User: The target is a putative non-specific serine/threonine protein kinase from Pentapetalae, possibly just one domain of it.

Target sequence: MERITWFFMIVYYYCCMASLTMAAQTNISTDQSALLALKSCITHDPQNKILSNWSTTTQVCNWAGVTCGAGHHRVTDLNISNFGLVGTIAPELGNLSFLVNMDFTNNNFHGSLPQELSRLRQLKFICFRLNRLMGIIPSWLGSLSKLQTINLRGNKFSGSIPTAMCNLSVLQVINLGYNQLSGTLRT

Starting minibinder: MDDDDDNGIIFNGDDFELKRKNGVVIKNKEEAEKYIKEYEKKEDDDDDDKHFYQQLQFLKLRLKK

The two are predicted to dock like this:
């Protein structure tokens, strides 16, 4: 009369647990591959923070600058600020689907922001302050609707400010100073 | 080249704050537009205020409604 209800609850619970276990396992190896791709884009690491520390013999969540979420063990924070790194921004960072905070402050990263970062739908904090990044400020930043902080100060960004960024309704801080931006806007 | 004023533009709902490195604080649309107009007249000056102008341009876009 009542055992059917208990059966469905038990089956549902184990199906949910199995799905969470498989997702966590697959997702952490995806995060590892994305971070190793960034490591491969680094040409100089004067403080030896990444090239010697980011190794497949250690856990991703214990890597310098890497913080994982407590429940799901996916990378939520990437803070490699003040390492003096020289390199480019790896497009594979767009696969860090749980990333909330990205802080690359005060390095020597060059090149442009890759379009693949538009996949980072959870991103709240993006900081590339004091680097050598160039190109236009990409309009896809305006599609990252959770962004609260954007700091691109002190780079070589050129062109106009995209109008899409005015749609960031929860934005709390923006700094685009000390770049090579024009005085006109881009739609 | 570093950081007398690292805050950029701070938003709080419909309000905003933009600090200049000389300590001037801009909190209203009329003042922001005044500085934009003054900078546009000085386009052959040195670039001491260029970073401030870039932030004003974003603010002008945000305030346009």
């Amino acid at each position: 009369m009542e055992r059917i209800t208990w059966f469905f609850m038990i089956v549902y619970y184990y199906c949910c647990m199995a799905s969470l276990t498989m997702a966590a396992q697959t997702n952490i190896s995806t995060d590892q591959s994305a971070l190793l791709a960034l490591k491969s884009c680094i040409t100089h690491d004067p403080q030896n923070k990444i090239l010697s520390n980011w190794s497949t013999t250690t856990q991703v969540c214990n890597w310098a600058g890497v913080t994982c979420g407590a429940g799901h063990h996916r990378v939520t924070d990437l803070n490699i600020s003040n390492f003096g790194l020289v390199g480019t921004i790896a497009p594979e960072l767009g696969n860090l689907s749980f990333l909330v905070n990205m802080d690359f402050t005060n390095n020597n990263f060059h090149g442009s922001l890759p379009q693949e970062l538009s996949r980072l739908r959870q991103l709240k904090f993006i900081c590339f302050r004091l680097n050598r990044l160039m190109g236009i400020i990409p309009s896809w930043l305006g599609s990252l609707s959770k962004l609260q902080t954007i700091n691109l100060r002190g780079n070589k960004f050129s062109g106009s400010i995209p109008t899409a960024m005015c749609n960031l309704s929860v934005l709390q801080v923006i700094n685009l100073g000390y770049n090579q931006l024009s005085g006109t806007l881009r739609t | 080249m570093d950081d007398d004023d690292d805050n950029g533009i701070i938003f709080n709902g419909d309000d905003f704050e933009l600090k200049r490195k000389n300590g001037v604080v801009i909190k209203n649309k009329e003042e922001a537009e005044k500085y934009i107009k003054e900078y546009e007249k000085k386009e052959d000056d040195d670039d001491d205020d260029k970073h401030f102008y870039q932030q004003l341009q974003f603010l002008k876009l945000r305030l346009k409604k």

Model: All structures and binding effects here are model predictions, and none is an experimental finding.

User: Is binding impaired by the binder mutations D4E, G8Q, K41E and H51T?

Model: Not at all; it's predicted to improve, so this becomes the working design. The longer E4 forms a salt bridge with target R129 and a backbone hydrogen bond to N175. In the binder's first strand, Q8 packs against target V173 and N175, where glycine offered little. T51 gives up histidine's hold on target Y178, and position 41 stays out of contact. The pose also shifts, so no single mutation can take the credit.

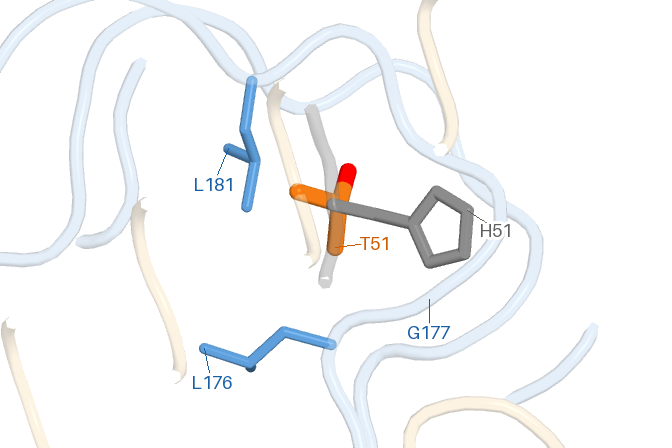
H51T near target L176, G177 and L181, with the old binder overlaid on the new pose, the old side chain gray, the new one orange and the target blue. These views use one predicted model apiece and draw its polar contacts as dashes; the text goes by what most predictions agree on, which may be fewer bonds.

User: Can K50E with Q57T be regarded as beneficial?

Model: No, the pair is predicted to be inconsequential, and the working design stands. Both sit in the binder's second helix. Position 50 still rests on target S182 despite the charge reversal, and 57 still meets L185.

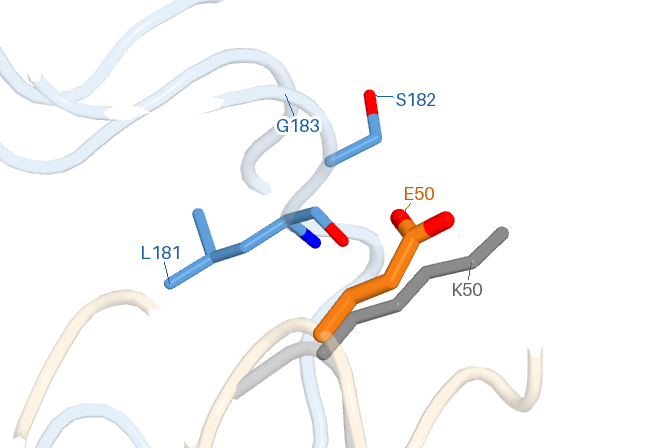
K50E beside target L181, S182 and G183.

User: I'm thinking about Q54V and R62L. Worth it?

Model: Probably not; binding is predicted to fall. Q54 hydrogen-bonds to the target backbone at G159, I161, S182 and G183, and R62 does so at L168. Valine and leucine still pack against the target, but their side chains cannot make those bonds, which likely explains the decline.

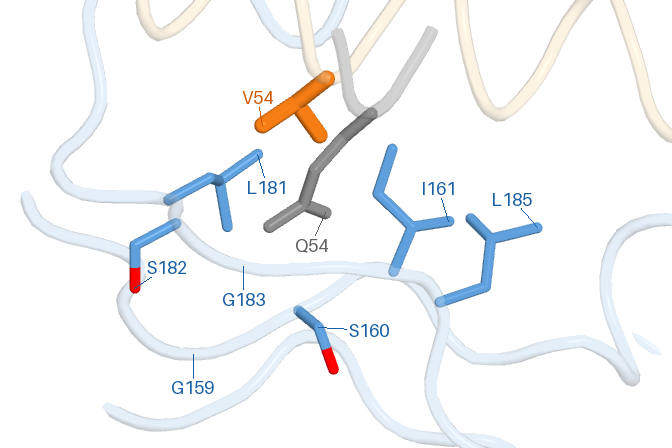
Q54V among target G159, I161, S182 and G183.

User: Is the binder improved by E4D and N7I?

Model: It appears not; predicted binding worsens sharply. The shorter D4 loses its links to target R129 and N175, while I7 only grazes G177, where asparagine packed. Binder D3 and D6 also lose backbone hydrogen bonds to target R153, suggesting that the whole acidic loop loosens.

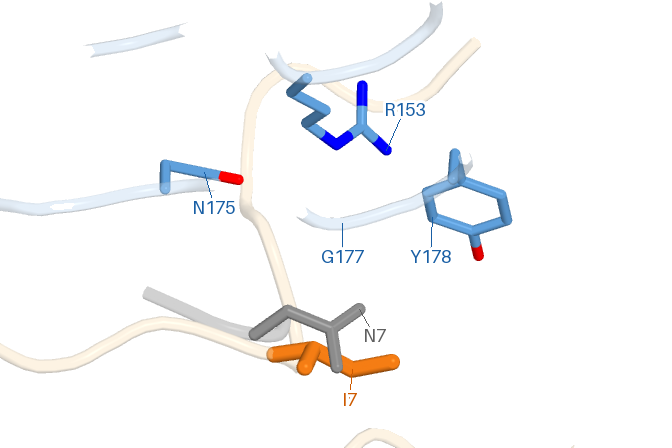
N7I near target N175, G177 and Y178.

User: If we introduce N7L and Q57L, should we expect an improvement?

Model: Yes, improvement is expected, and both enter the working design. L7 keeps the packing on target G177. L57 extends its position's contact from target L185 to T184 as well, and binder D48 now meets target Y178. Added nonpolar contact may help, though the two leucines' contributions can't be separated.

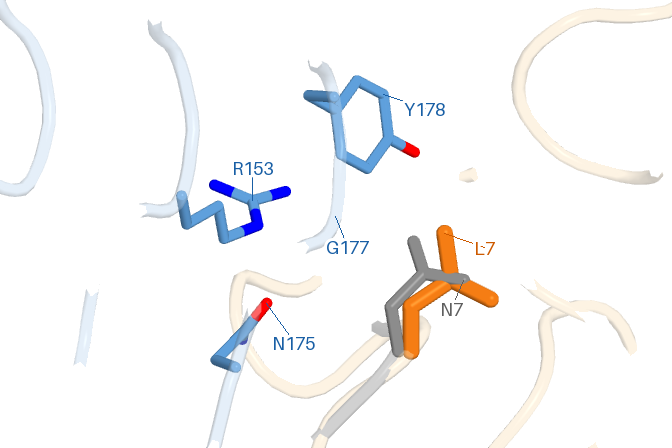
N7L near target N175, G177 and Y178.

User: Can a variant with M1H, I9F, F11M and D47E out-bind the working design?

Model: No, it's predicted to fall far short, with no reliable pose. In the working design, I9 and F11 pair backbone to backbone with target I174 and Q172, while their side chains pack along that strand. Disturbing this fit is a plausible cause, since M1 and D47 contribute little contact.

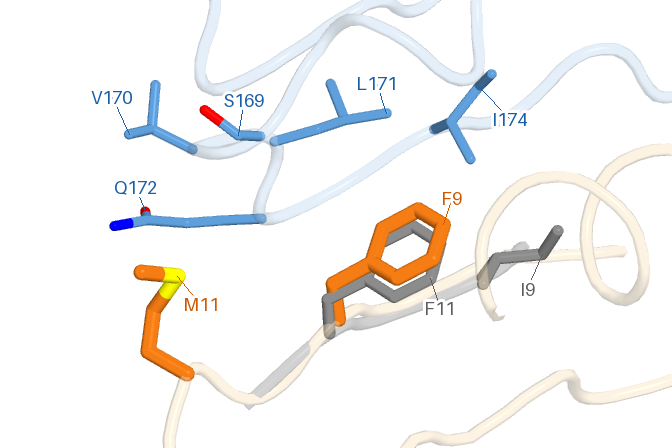
I9F and F11M overlaid on the earlier pose, near target L171, Q172 and I174.

User: Is binding impaired by D47H, L57M, L61Y and R62M?

Model: Yes, heavily, according to the prediction. M57 loses target T184, the bulkier Y61 loses T163, and M62 trades arginine's hydrogen bond to the L168 backbone for packing on C166. Position 47 goes from marginal contact to nothing steady. The second helix probably fits less well, but the blame can't be divided.

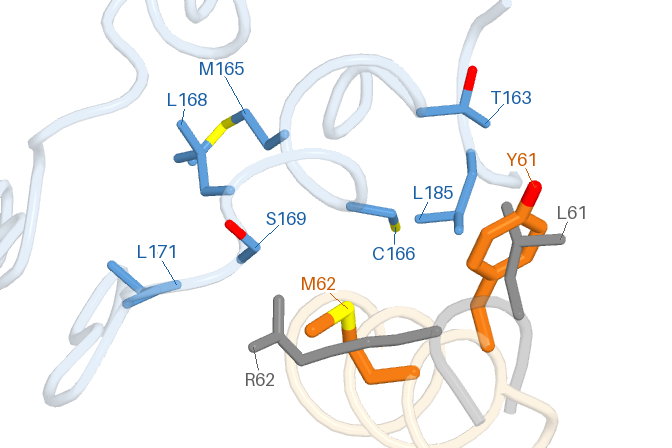
L61Y and R62M near target T163, C166, L168 and L185.

User: Would D3M with L57A count as beneficial?

Model: No, it's predicted to be detrimental. M3 gains a backbone hydrogen bond to target R153, which aspartate only brushed. The small A57 keeps target L185 but loses T184, and binder K50 and Q54 shed some packing. A thinner helix contact may outweigh the gain in the loop.

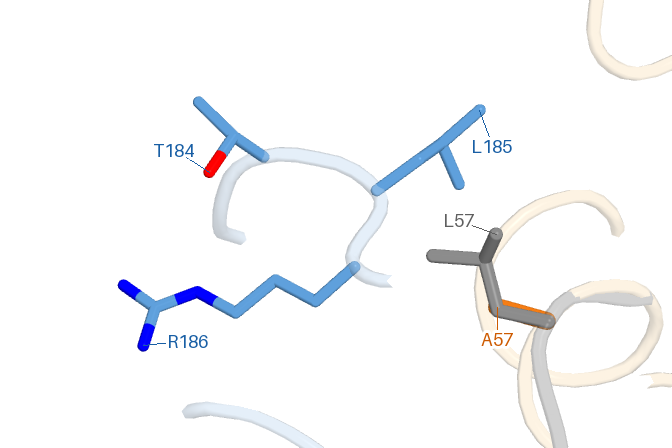
L57A beside target T184, L185 and R186.

User: What about Q8K, T51W, L57T and F58N? Worth it?

Model: Probably not; a steep fall in binding is predicted, and the model finds no convincing pose. F58 normally lies against target M165 and C166, sulfur-containing residues that suit an aromatic ring better than a small amide. W51 also adds bulk near target L176, and the mutations at 8 and 57 alter existing packing, so several causes are possible.

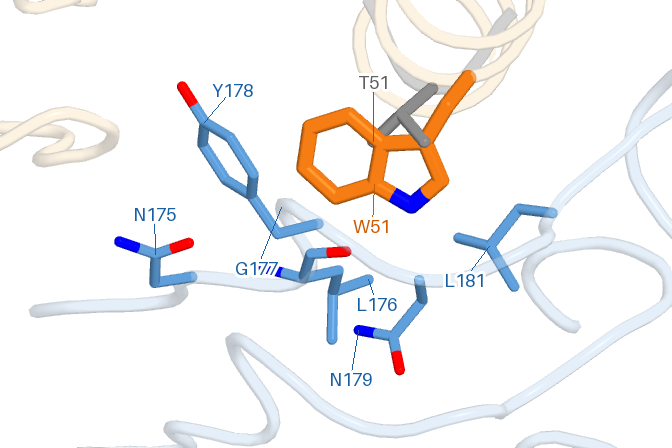
T51W overlaid on the earlier pose, near target L176, G177 and L181.

User: Do L7Q and Q55K improve the binder?

Model: It appears not; predicted binding is much worse. Q7 keeps target G177 and adds Y178, which binder D48 no longer meets. K55 stays marginally near target I161 and loses its light touch on L176. The contacts don't explain so large a drop, though a charge may be unwelcome beside those nonpolar residues.

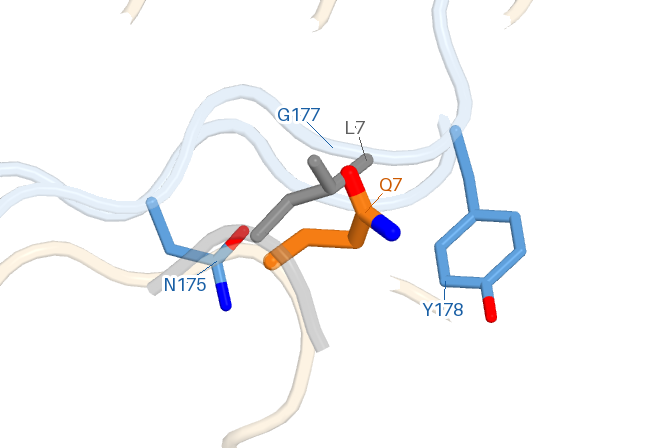
L7Q near target N175, G177 and Y178.

User: Should we expect a gain from D3E and D6N?

Model: No, expect no meaningful change, so neither is kept. E3 and N6 each form a backbone hydrogen bond to target R153, while position 6 loses its hydrogen bond and packing with Y178. These exchanges may roughly cancel.

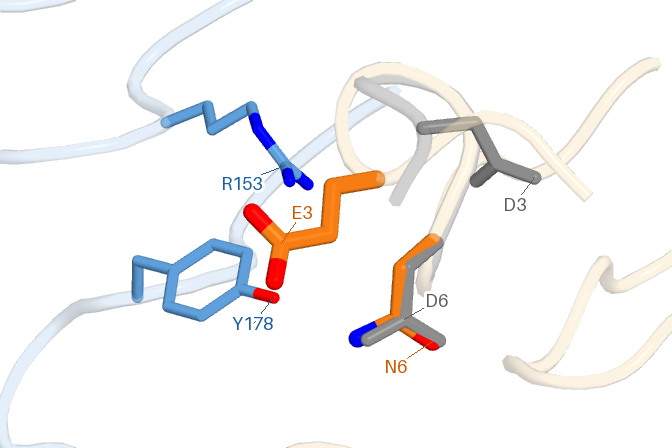
D6N and D3E near target R153 and Y178.

User: Can the D3G, F58M variant out-bind the working design?

Model: No, it's predicted to fall well short, without a dependable pose. D3 has little contact to lose, though glycine could loosen its loop. The likelier problem is removing F58's ring from target M165 and C166. Methionine is also nonpolar, so shape may matter here.

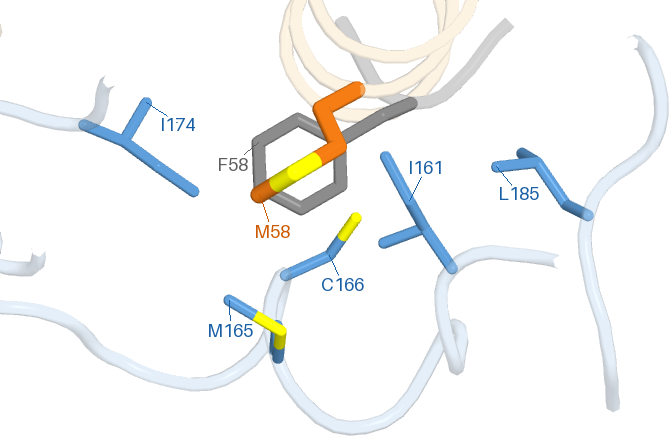
F58M overlaid near target I161, M165 and C166.

User: Is binding impaired by Q8H, D47A, Y53L and R62Y?

Model: Yes, severely in the prediction, and no trustworthy pose emerges. D47 and Y53 lie at the fringe of the interface. That points more toward Q8, which packs on target V173 and N175, or R62, which bonds to the L168 backbone, but neither is isolated.

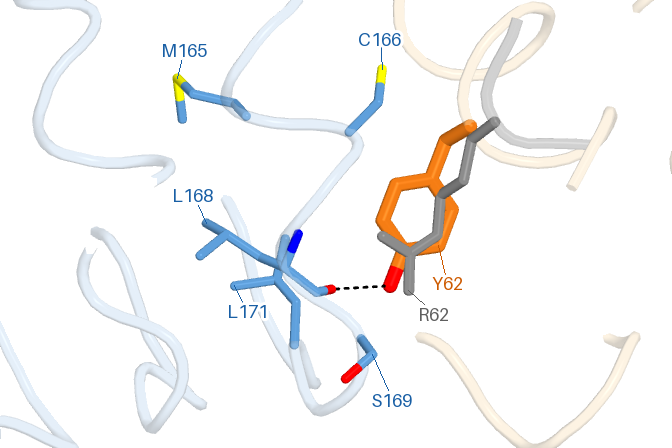
R62Y near target C166, L168 and S169.

User: Can D6N with Q8N be regarded as beneficial?

Model: No, the predicted effect is detrimental. N6 keeps a hydrogen bond to target Y178 and adds backbone bonds to R153 and N175. The shorter N8 swaps packing on target N175 for a hydrogen bond, while binder E4 loses its bond to N175 and L7 slides from G177 to Y178. D6N was tolerated alongside D3E, which casts suspicion on Q8N.

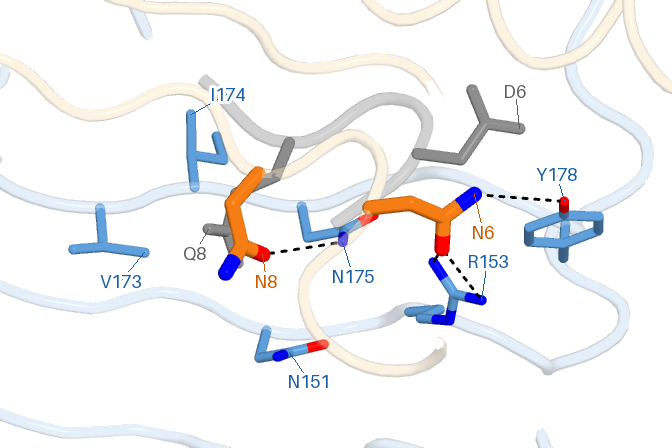
D6N and Q8N near target R153, V173, N175 and Y178.

User: I'm considering E4D, Q8L, I10T and L57Q. Worth it?

Model: Not for binding; no change is expected, and the working design stays. D4 now forms salt bridges with target R129 and R153, so aspartate can serve here, making N7I the stronger suspect in that earlier round. L8 keeps target N175 but loses V173, T10 remains peripheral, and Q57 keeps only L185. New packing by binder F11 on target I174 and F58 on I161 may compensate.

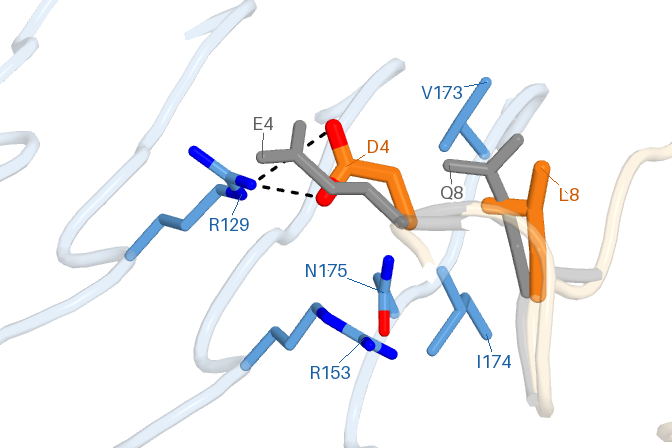
E4D and Q8L near target R129, R153, V173 and N175.

User: Is the binder improved by Q8M, F11I, D48S and Y53L?

Model: It appears not; predicted binding drops steeply, and the model can't place the binder with confidence. The mutations remove F11's ring from target L171 and Q172, and replace Q8 against V173 and N175, D48 against Y178, and the peripheral Y53. Both variants lacking F11 lose their pose, which hints at its importance, though each carries other mutations.

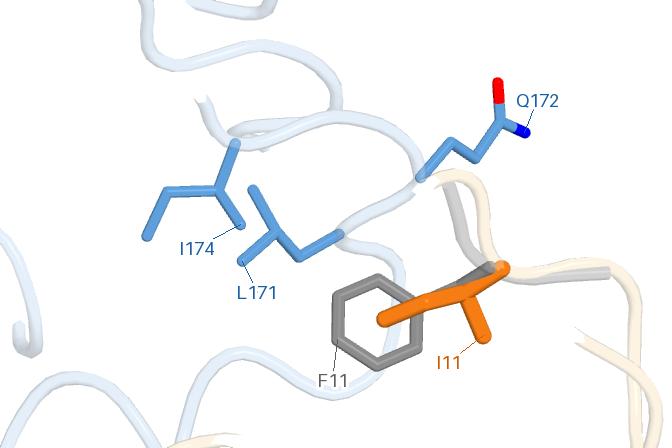
F11I near target L171, Q172 and I174.

User: If we introduce E43P and Q55M, should we expect the binder to improve?

Model: Yes, improvement is expected, and both join the working design. Position 43, in a binder loop, has no steady target contact before or after. M55 lightly touches target I174 as well as the I161 and L176 that glutamine brushed. Methionine may suit that nonpolar patch, or proline may stiffen the loop; such faint contacts don't settle it.

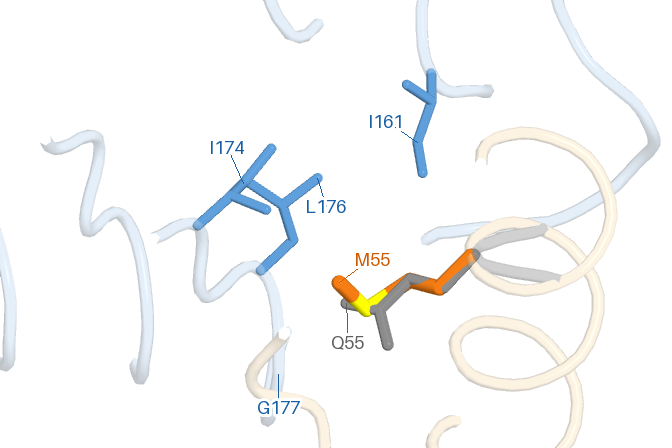
Q55M near target I161, I174 and L176.

User: Which design comes out best overall?

Model: This latest one, which carries D4E, N7L, G8Q, K41E, E43P, H51T, Q55M and Q57L. It's predicted to bind far better than the start, with a confidently modelled interface.

Final sequence: MDDEDDLQIIFNGDDFELKRKNGVVIKNKEEAEKYIKEYEEKPDDDDDDKTFYQMLLFLKLRLKK

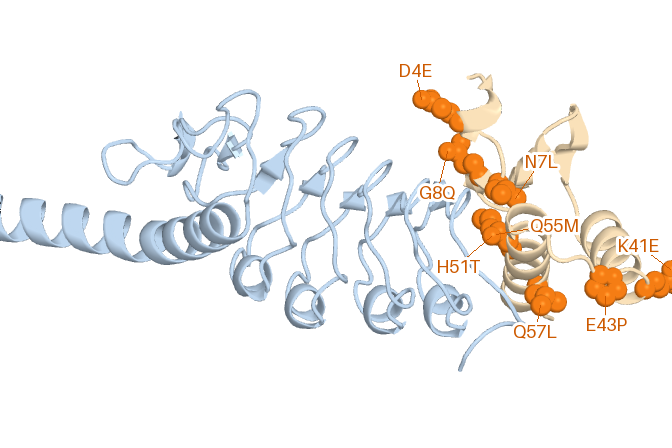
The whole final complex, with the target pale blue, the binder pale orange and side chains that differ from the start as orange spheres.

User: So what does this target want from a binder?

Model: The predictions favor an acidic loop, a paired strand and a helix mixing polar and nonpolar contacts, though every round combines mutations, so single-position preferences are inferences. In the loop, an acid at binder position 4 meets target R129, while 3 and 6 tolerate some variation near R153 and Y178. In the strand, they favor L7 on target G177, Q8 on V173 and N175, and I9 and F11 pairing with I174 and Q172.

In the helix, they favor Q54 and R62 as hydrogen-bond partners for the target backbone, F58's ring on M165 and C166, and L61 against T163, C166 and L185. Leucine suits 57, though glutamine and threonine can be tolerated, and methionine appears to suit 55.

The mutations to avoid, going by the variants predicted to bind worse, are nonpolar replacements for Q54 or R62, loss of F11 or F58, larger rings at 9 or 61, isoleucine or glutamine at 7, asparagine at 8, lysine at 55 and alanine at 57.